# A nanobody interface on a Pseudomonas histidine kinase

## The starting design

The target was a histidine kinase from Pseudomonas, possibly a single domain of it, and the binder was a 116-residue nanobody. All structures and binding outcomes here rest on computed predictions, with nothing measured. Residues are numbered sequentially along each chain, without an antibody numbering scheme.

Target sequence: MTSQRQDLSQQWLALLNDERALLLHAGQHHKKLVDEANALHRAQIINQAELGDLLEQADGALAYAVEALLDEGYGE

Starting nanobody: QVQLQESGGGLVQAGGSLRLSCAASGNTSSIFYMGWYRQAPGKEREFVAGIHDTIIRYADSVKGRFTISRDNAKNTVYLQMNSLKPEDTAVYYCAALDDDYPKPYWGQGTQVTVSS

Predicted complex (target, then binder):
Amino acid sequence: MTSQRQDLSQQWLALLNDERALLLHAGQHHKKLVDEANALHRAQIINQAELGDLLEQADGALAYAVEALLDEGYGE
Amino acid sequence: QVQLQESGGGLVQAGGSLRLSCAASGNTSSIFYMGWYRQAPGKEREFVAGIHDTIIRYADSVKGRFTISRDNAKNTVYLQMNSLKPEDTAVYYCAALDDDYPKPYWGQGTQVTVSS
């Protein structure tokens, strides 16, 4: 249980930090982050407060991507 | 592939209100973000308000006075501008980001002029 929780939490954080995937398909990547966080909650790997925290991080990643894409510094 | 059409700009006295609209047409199914930006003469374009999915953000200078909203049935985003000040005078641009297209879409802009 604790090892599985740590492993799944690390996998979610790795997804969050995958900047290349985020900038290539920001809307889809955000949806994947949200879907995966909700799946962790449904499986009782994380509680409601932890879900809220992950969703806030996912929203922050999307905001970052929006700013980067609108600055025209990313062409793909 | 996507066209953005702004409307609702004009001349208004300080303290007044305007409502801007931005209608998206074309292949809109992959748009994930729409927002409002403005550029005053001699200044850089600056962020005003944006909406991505259910998340709404505002620039500090407009928070509490401007409200962004979206009508997904019409692919239209609105900017309700209340308590307008002369420093809100600018050309207002609508922008959209599409997951399936690598560059932002921009509208042609609509002039907002706030007189004392």

The nanobody lay across a target helix and a neighbouring turn. Along the helix, CDR2 residues I55, H52 and R57 met target D59, L62 and A63, respectively. Y33 of CDR1 rested on target V66, and L97 of CDR3 covered V66, L69 and L70. Binder Y37, P104 and W106 also surrounded L70.

At the turn, binder D99 lay against target H25, G27 and Q28. It made a backbone hydrogen bond to H25 and further hydrogen bonds to the backbone of A26, G27 and Q28. Binder F32 spanned the two regions, touching target A26, G27 and L62.

## CDR1 and CDR3 at the turn and helix

The first variant, D99L with P102N, was predicted to bind more weakly than the starting design, and it had no reliable pose. Leucine cannot reproduce aspartate's side-chain hydrogen bonds to the target turn. Binder P102 had only grazed target G75 and E76, so position 99 was the likelier cause, although losing proline could also have loosened CDR3.

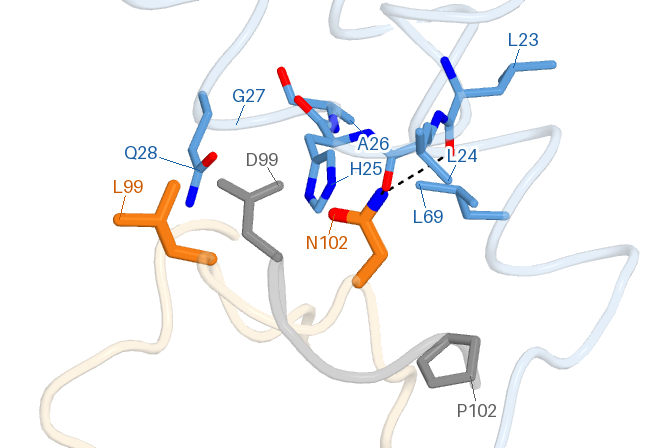
D99L and P102N near target L23 to Q28 and L69, with old side chains in gray, new ones in orange and target residues in blue. These views use one predicted model apiece and draw its polar contacts as dashes; a bond that most other predictions lack is treated as absent in the text.

Y33V with P104S came out far behind in the prediction. The tyrosine had covered target V66 and the proline L70, and without them the nanobody could not be placed with confidence. Both replacements offer less nonpolar surface to the helix, and either could have mattered.

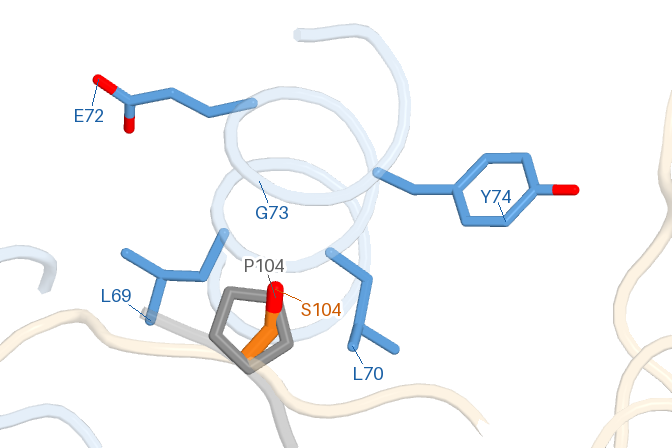
P104S beside target L69, L70 and E72 to Y74.

Pairing Y33A with D99E also gave much weaker predicted binding and no dependable pose. Alanine removed the ring that had rested on target V66. Glutamate kept the charge at 99, but its extra methylene may have carried the carboxylate out of register with the target backbone.

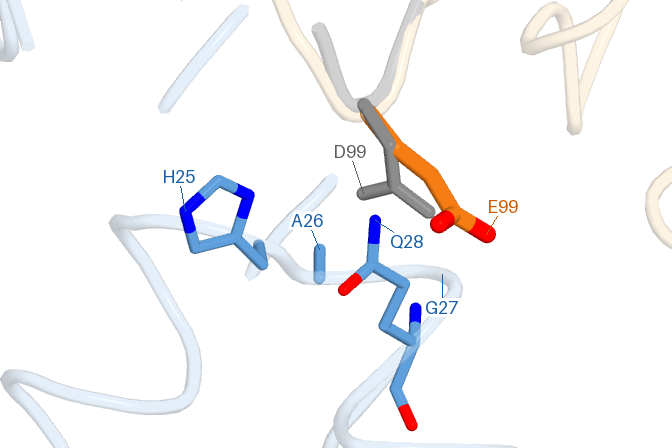
D99E at target H25 to Q28, with the variant laid onto the earlier design's pose.

D100Y alone was predicted to bind more tightly and became the running best. The aspartate had only brushed target Q28, whereas the tyrosine lay against H25 and Q28 and hydrogen-bonded to Q28. A broad ring with a polar tip appeared to suit these two polar side chains.

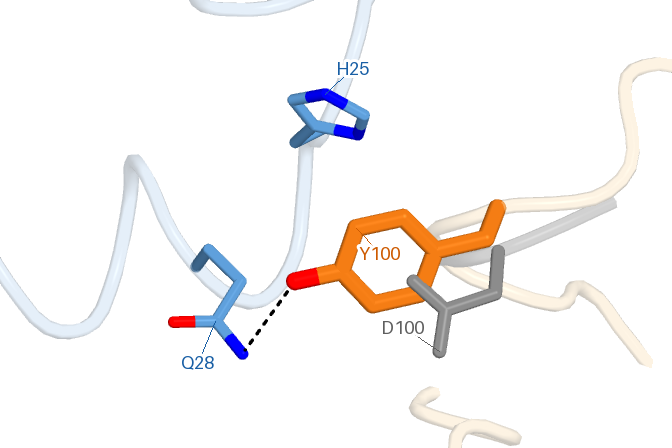
D100Y beside target H25 and Q28.

With P104Q, predicted binding was essentially unchanged, and proline was retained. Glutamine kept the contact with target L70, lost the one with G73 and added a hydrogen bond to the backbone of L69. The gain and loss may have cancelled.

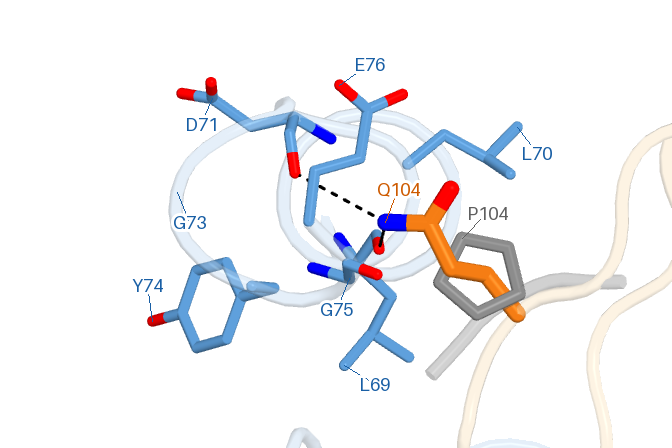
P104Q near target L69 to D71 and G73 to E76.

F32Y with Y100P fell far behind the running best in the prediction. Y32 touched target A26, G27 and L62 just as phenylalanine had, and binder Y33 gained contact with L70. P100, however, only skimmed target L24 and H25 and made no bond to Q28, while binder D99 lost its backbone hydrogen bond to H25. This pointed to the proline, which removed the aromatic ring and may have distorted the loop, though an effect of the new hydroxyl at 32 was not excluded.

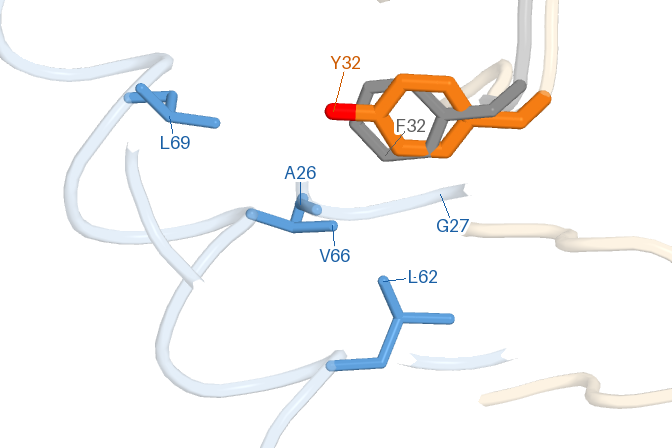
F32Y among target A26, G27, L62, V66 and L69.

## CDR2 and CDR3 along the helix

The variant carrying R57S and D99F was predicted to bind far more weakly, with no trustworthy pose. Binder R57 had touched target A63 and hydrogen-bonded to the backbone of D59, a reach that serine lacks. Phenylalanine at 99 put a bulky nonpolar ring where a small carboxylate had engaged the turn.

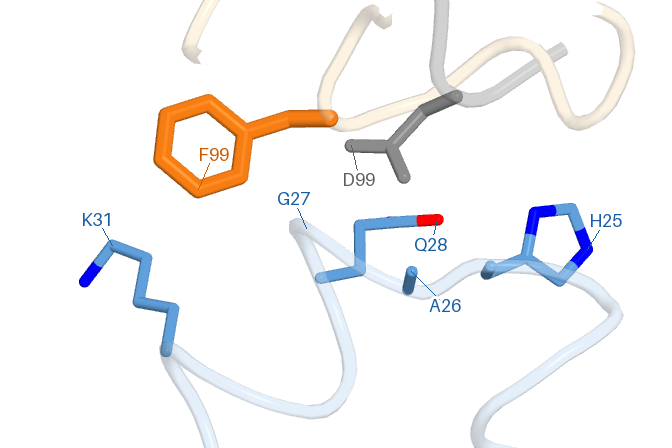
D99F near target H25 to Q28 and K31.

H52T with T54R came out ahead in the prediction, and both mutations were carried forward. T52 preserved the histidine's contact with target L62. T54 had made no consistent contact, but arginine reached target H30 and V34 and formed a salt bridge with D59. Binder Y33 also gained contact with L70. The long, positive side chain beside an acidic residue was the most plausible source of the gain, although it was not tested alone.

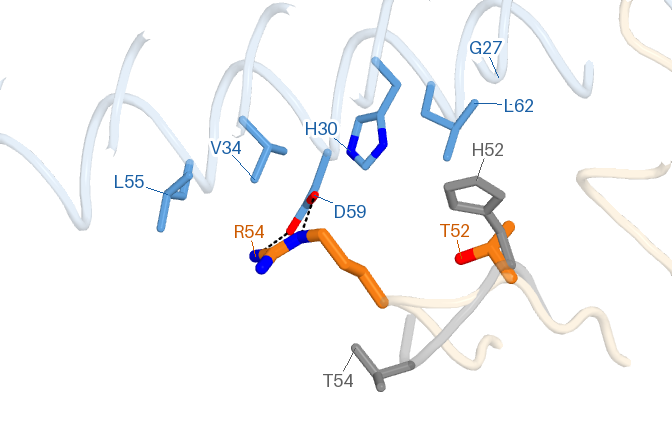
T54R and H52T near target G27, H30, V34, L55, D59 and L62.

Predicted binding was much weaker with L97V and K103Y. Leucine had covered target V66, L69 and L70, while the shorter valine scarcely reached the last two. Y103 gave up the lysine's salt bridge with target E76. Binder D99 and Y100 also lost packing against H25, and Y100 lost its bond to Q28, suggesting that CDR3 had shifted.

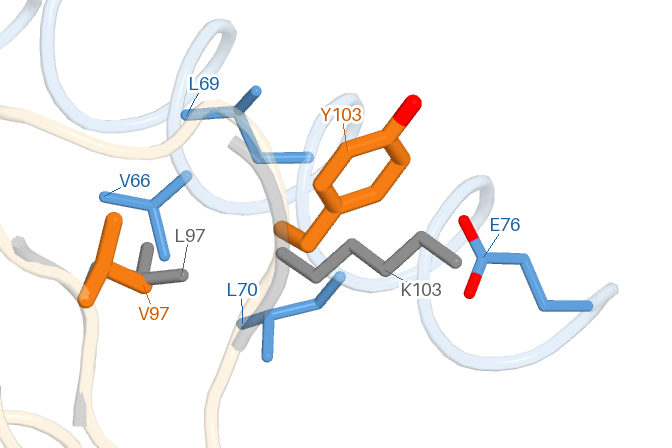
L97V and K103Y near target V66, L69, L70 and E76.

Y33I with P104I likewise came out far behind in the prediction, leaving the pose uncertain. Y33 had lain on target V66 and L70, and P104 on L70 and G73. Both replacements were hydrophobic, so nonpolar character was evidently not enough, and the branched shape may have fitted poorly at either site.

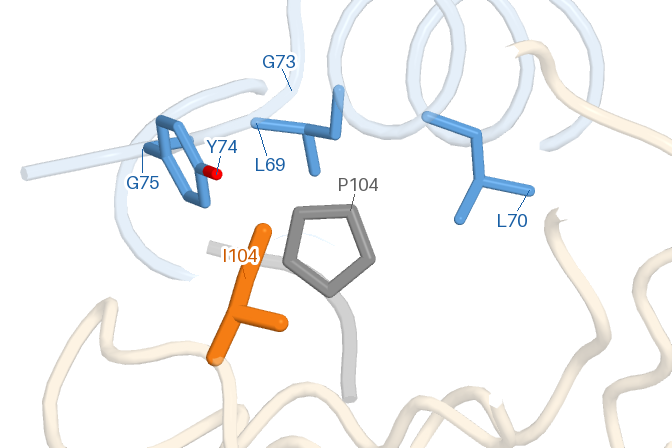
P104I beside target L69, L70 and G73 to Y74 and G75.

The combination of I55K and P104K was predicted to bind more tightly and became the running best. K55 stayed against target D59 but lost isoleucine's contact with L62. K104 no longer touched G73, but it packed against L70 and hydrogen-bonded to its backbone, as suits a lysine near the carbonyls at a helix end. Binder K103 gained hydrogen bonds to the backbone of target L23 and L24, while Y100 lost its packing against Q28.

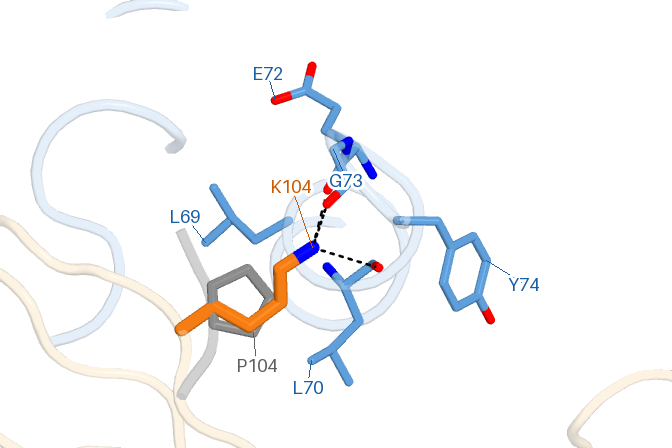
P104K beside target L69, L70 and E72 to Y74.

K103Y, now on its own, left predicted binding about the same and was not kept. Tyrosine only grazed target L24, so the lysine's bonds to L23 and L24 appeared dispensable. This suggested that L97V had caused the earlier loss with K103Y, although K103 had a different partner in that background.

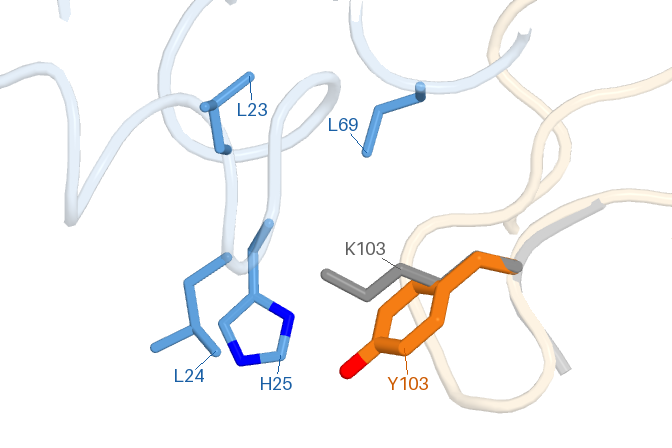
K103Y near target L23 to H25 and L69.

K55I with I56T came out level in the prediction, and the running best stood. Isoleucine lay against target D59 as lysine had, neither residue at 56 made a lasting contact, and binder D99 lost its packing against Q28. The tolerated reversal at 55 suggested that P104K had supplied the preceding gain.

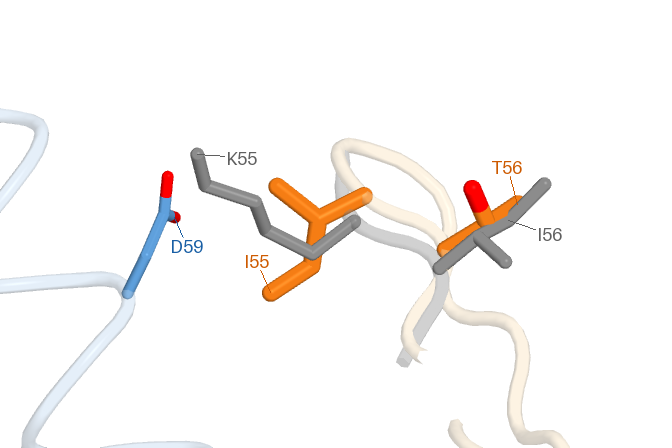
K55I and I56T near target D59.

## The nonpolar patch and the turn

L97V with K104A was predicted to bind more weakly. Valine held target L69 and L70 but lost V66, and alanine touched L70 without the backbone hydrogen bond. New contacts appeared elsewhere: binder F32 reached target V66, Y37 hydrogen-bonded to E67, and K55 formed a salt bridge with D59. They apparently did not compensate for the two shortened side chains.

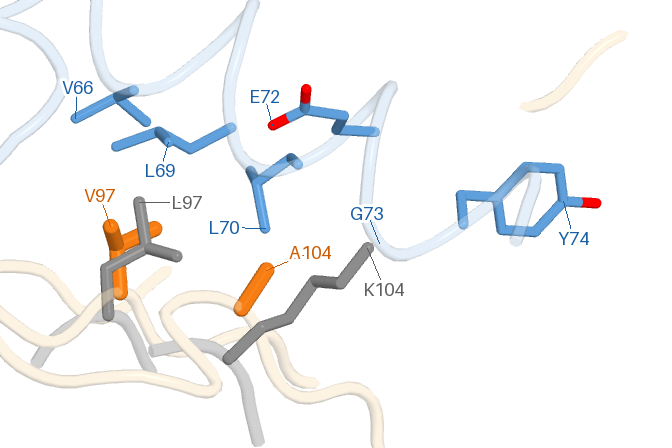
K104A and L97V near target V66, L69, L70 and E72 to Y74.

F32T with L97N trailed far behind in the prediction and gave no credible pose. Smaller or more polar residues had replaced the cover over target A26, G27 and L62 and over V66, L69 and L70. These largely nonpolar surfaces offer little to a hydroxyl or an amide.

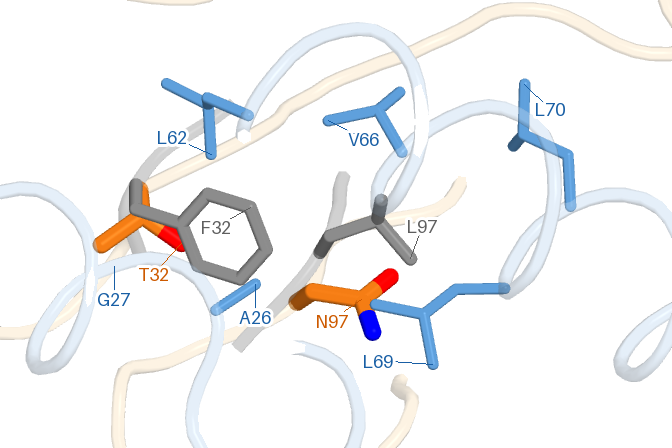
F32T and L97N near target A26, G27, L62, V66, L69 and L70.

For F32L with L97Y, predicted binding was again far weaker and the pose unresolved. Leucine may have covered target A26, G27 and L62 less well than a flat ring, and tyrosine may have crowded V66, L69 and L70. The two effects could not be separated.

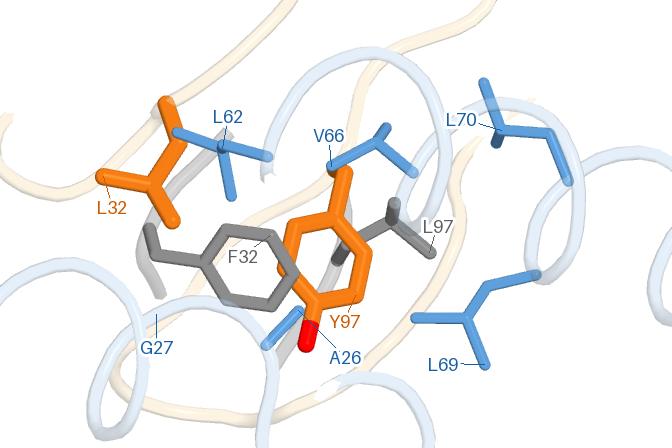
L97Y and F32L near target A26, G27, L62, V66, L69 and L70.

D99T with K104S was predicted to bind much more weakly. T99 still touched target G27 and Q28 but made none of aspartate's hydrogen bonds, and S104 only brushed L70 and E76. Binder Y100 regained packing against Q28 but lost its bond to that residue and its contact with H25, and K103 lost its bond to L23. CDR3 appeared to have loosened at both the turn and the helix.

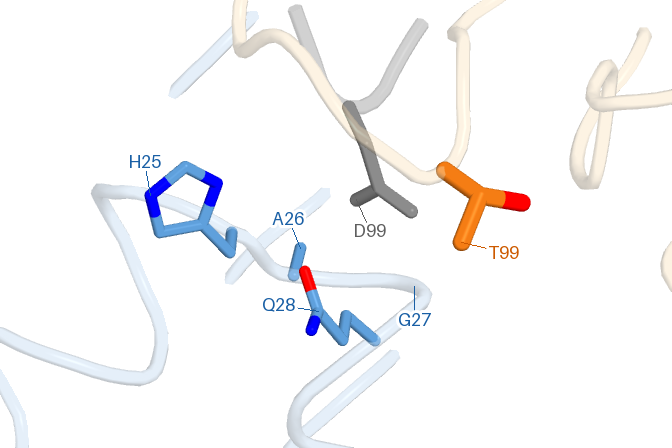
D99T at target H25 to Q28.

## What the predictions favor

The overall best design carried H52T, T54R, I55K, D100Y and P104K. It was predicted to bind far more tightly than the starting design, with a confidently modelled interface.

Final nanobody: QVQLQESGGGLVQAGGSLRLSCAASGNTSSIFYMGWYRQAPGKEREFVAGITDRKIRYADSVKGRFTISRDNAKNTVYLQMNSLKPEDTAVYYCAALDDYYPKKYWGQGTQVTVSS

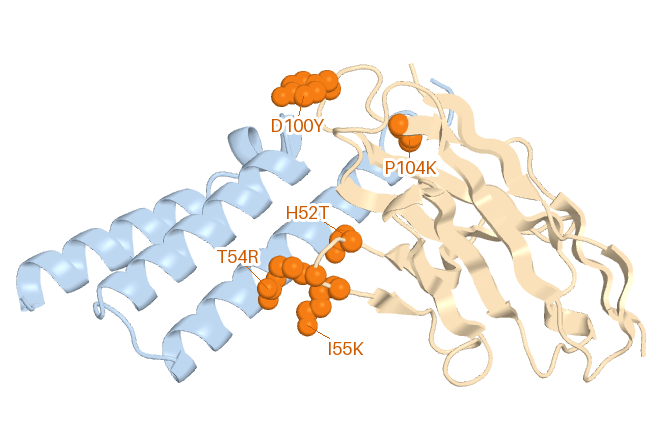
The final complex, with the target in pale blue, the binder in pale orange and side chains that differ from the start as orange spheres.

At the target's H25 to Q28 turn, the predictions favored a short carboxylate at binder position 99 to engage the backbone, with tyrosine at 100 against H25 and Q28. On the nonpolar face formed by target L62, V66, L69 and L70, they favored aromatic rings at binder 32 and 33 and leucine at 97, with Y37 beside L70. Every variant that altered 32, 33, 97 or 99 came out behind, although each carried a second mutation.

At the edges, the predictions favored long, positive side chains: arginine at 54, which in the final model paired with target D59 and lay against H30 and L55, and lysine at 104, bonded to the backbone of L70. Binder positions 55, 56 and 103 appeared tolerant. The changes to avoid, on this computed evidence, were replacing D99, putting proline at 100, removing the rings at 32 or 33, changing the size or polarity of L97, and shortening 104 to alanine or serine.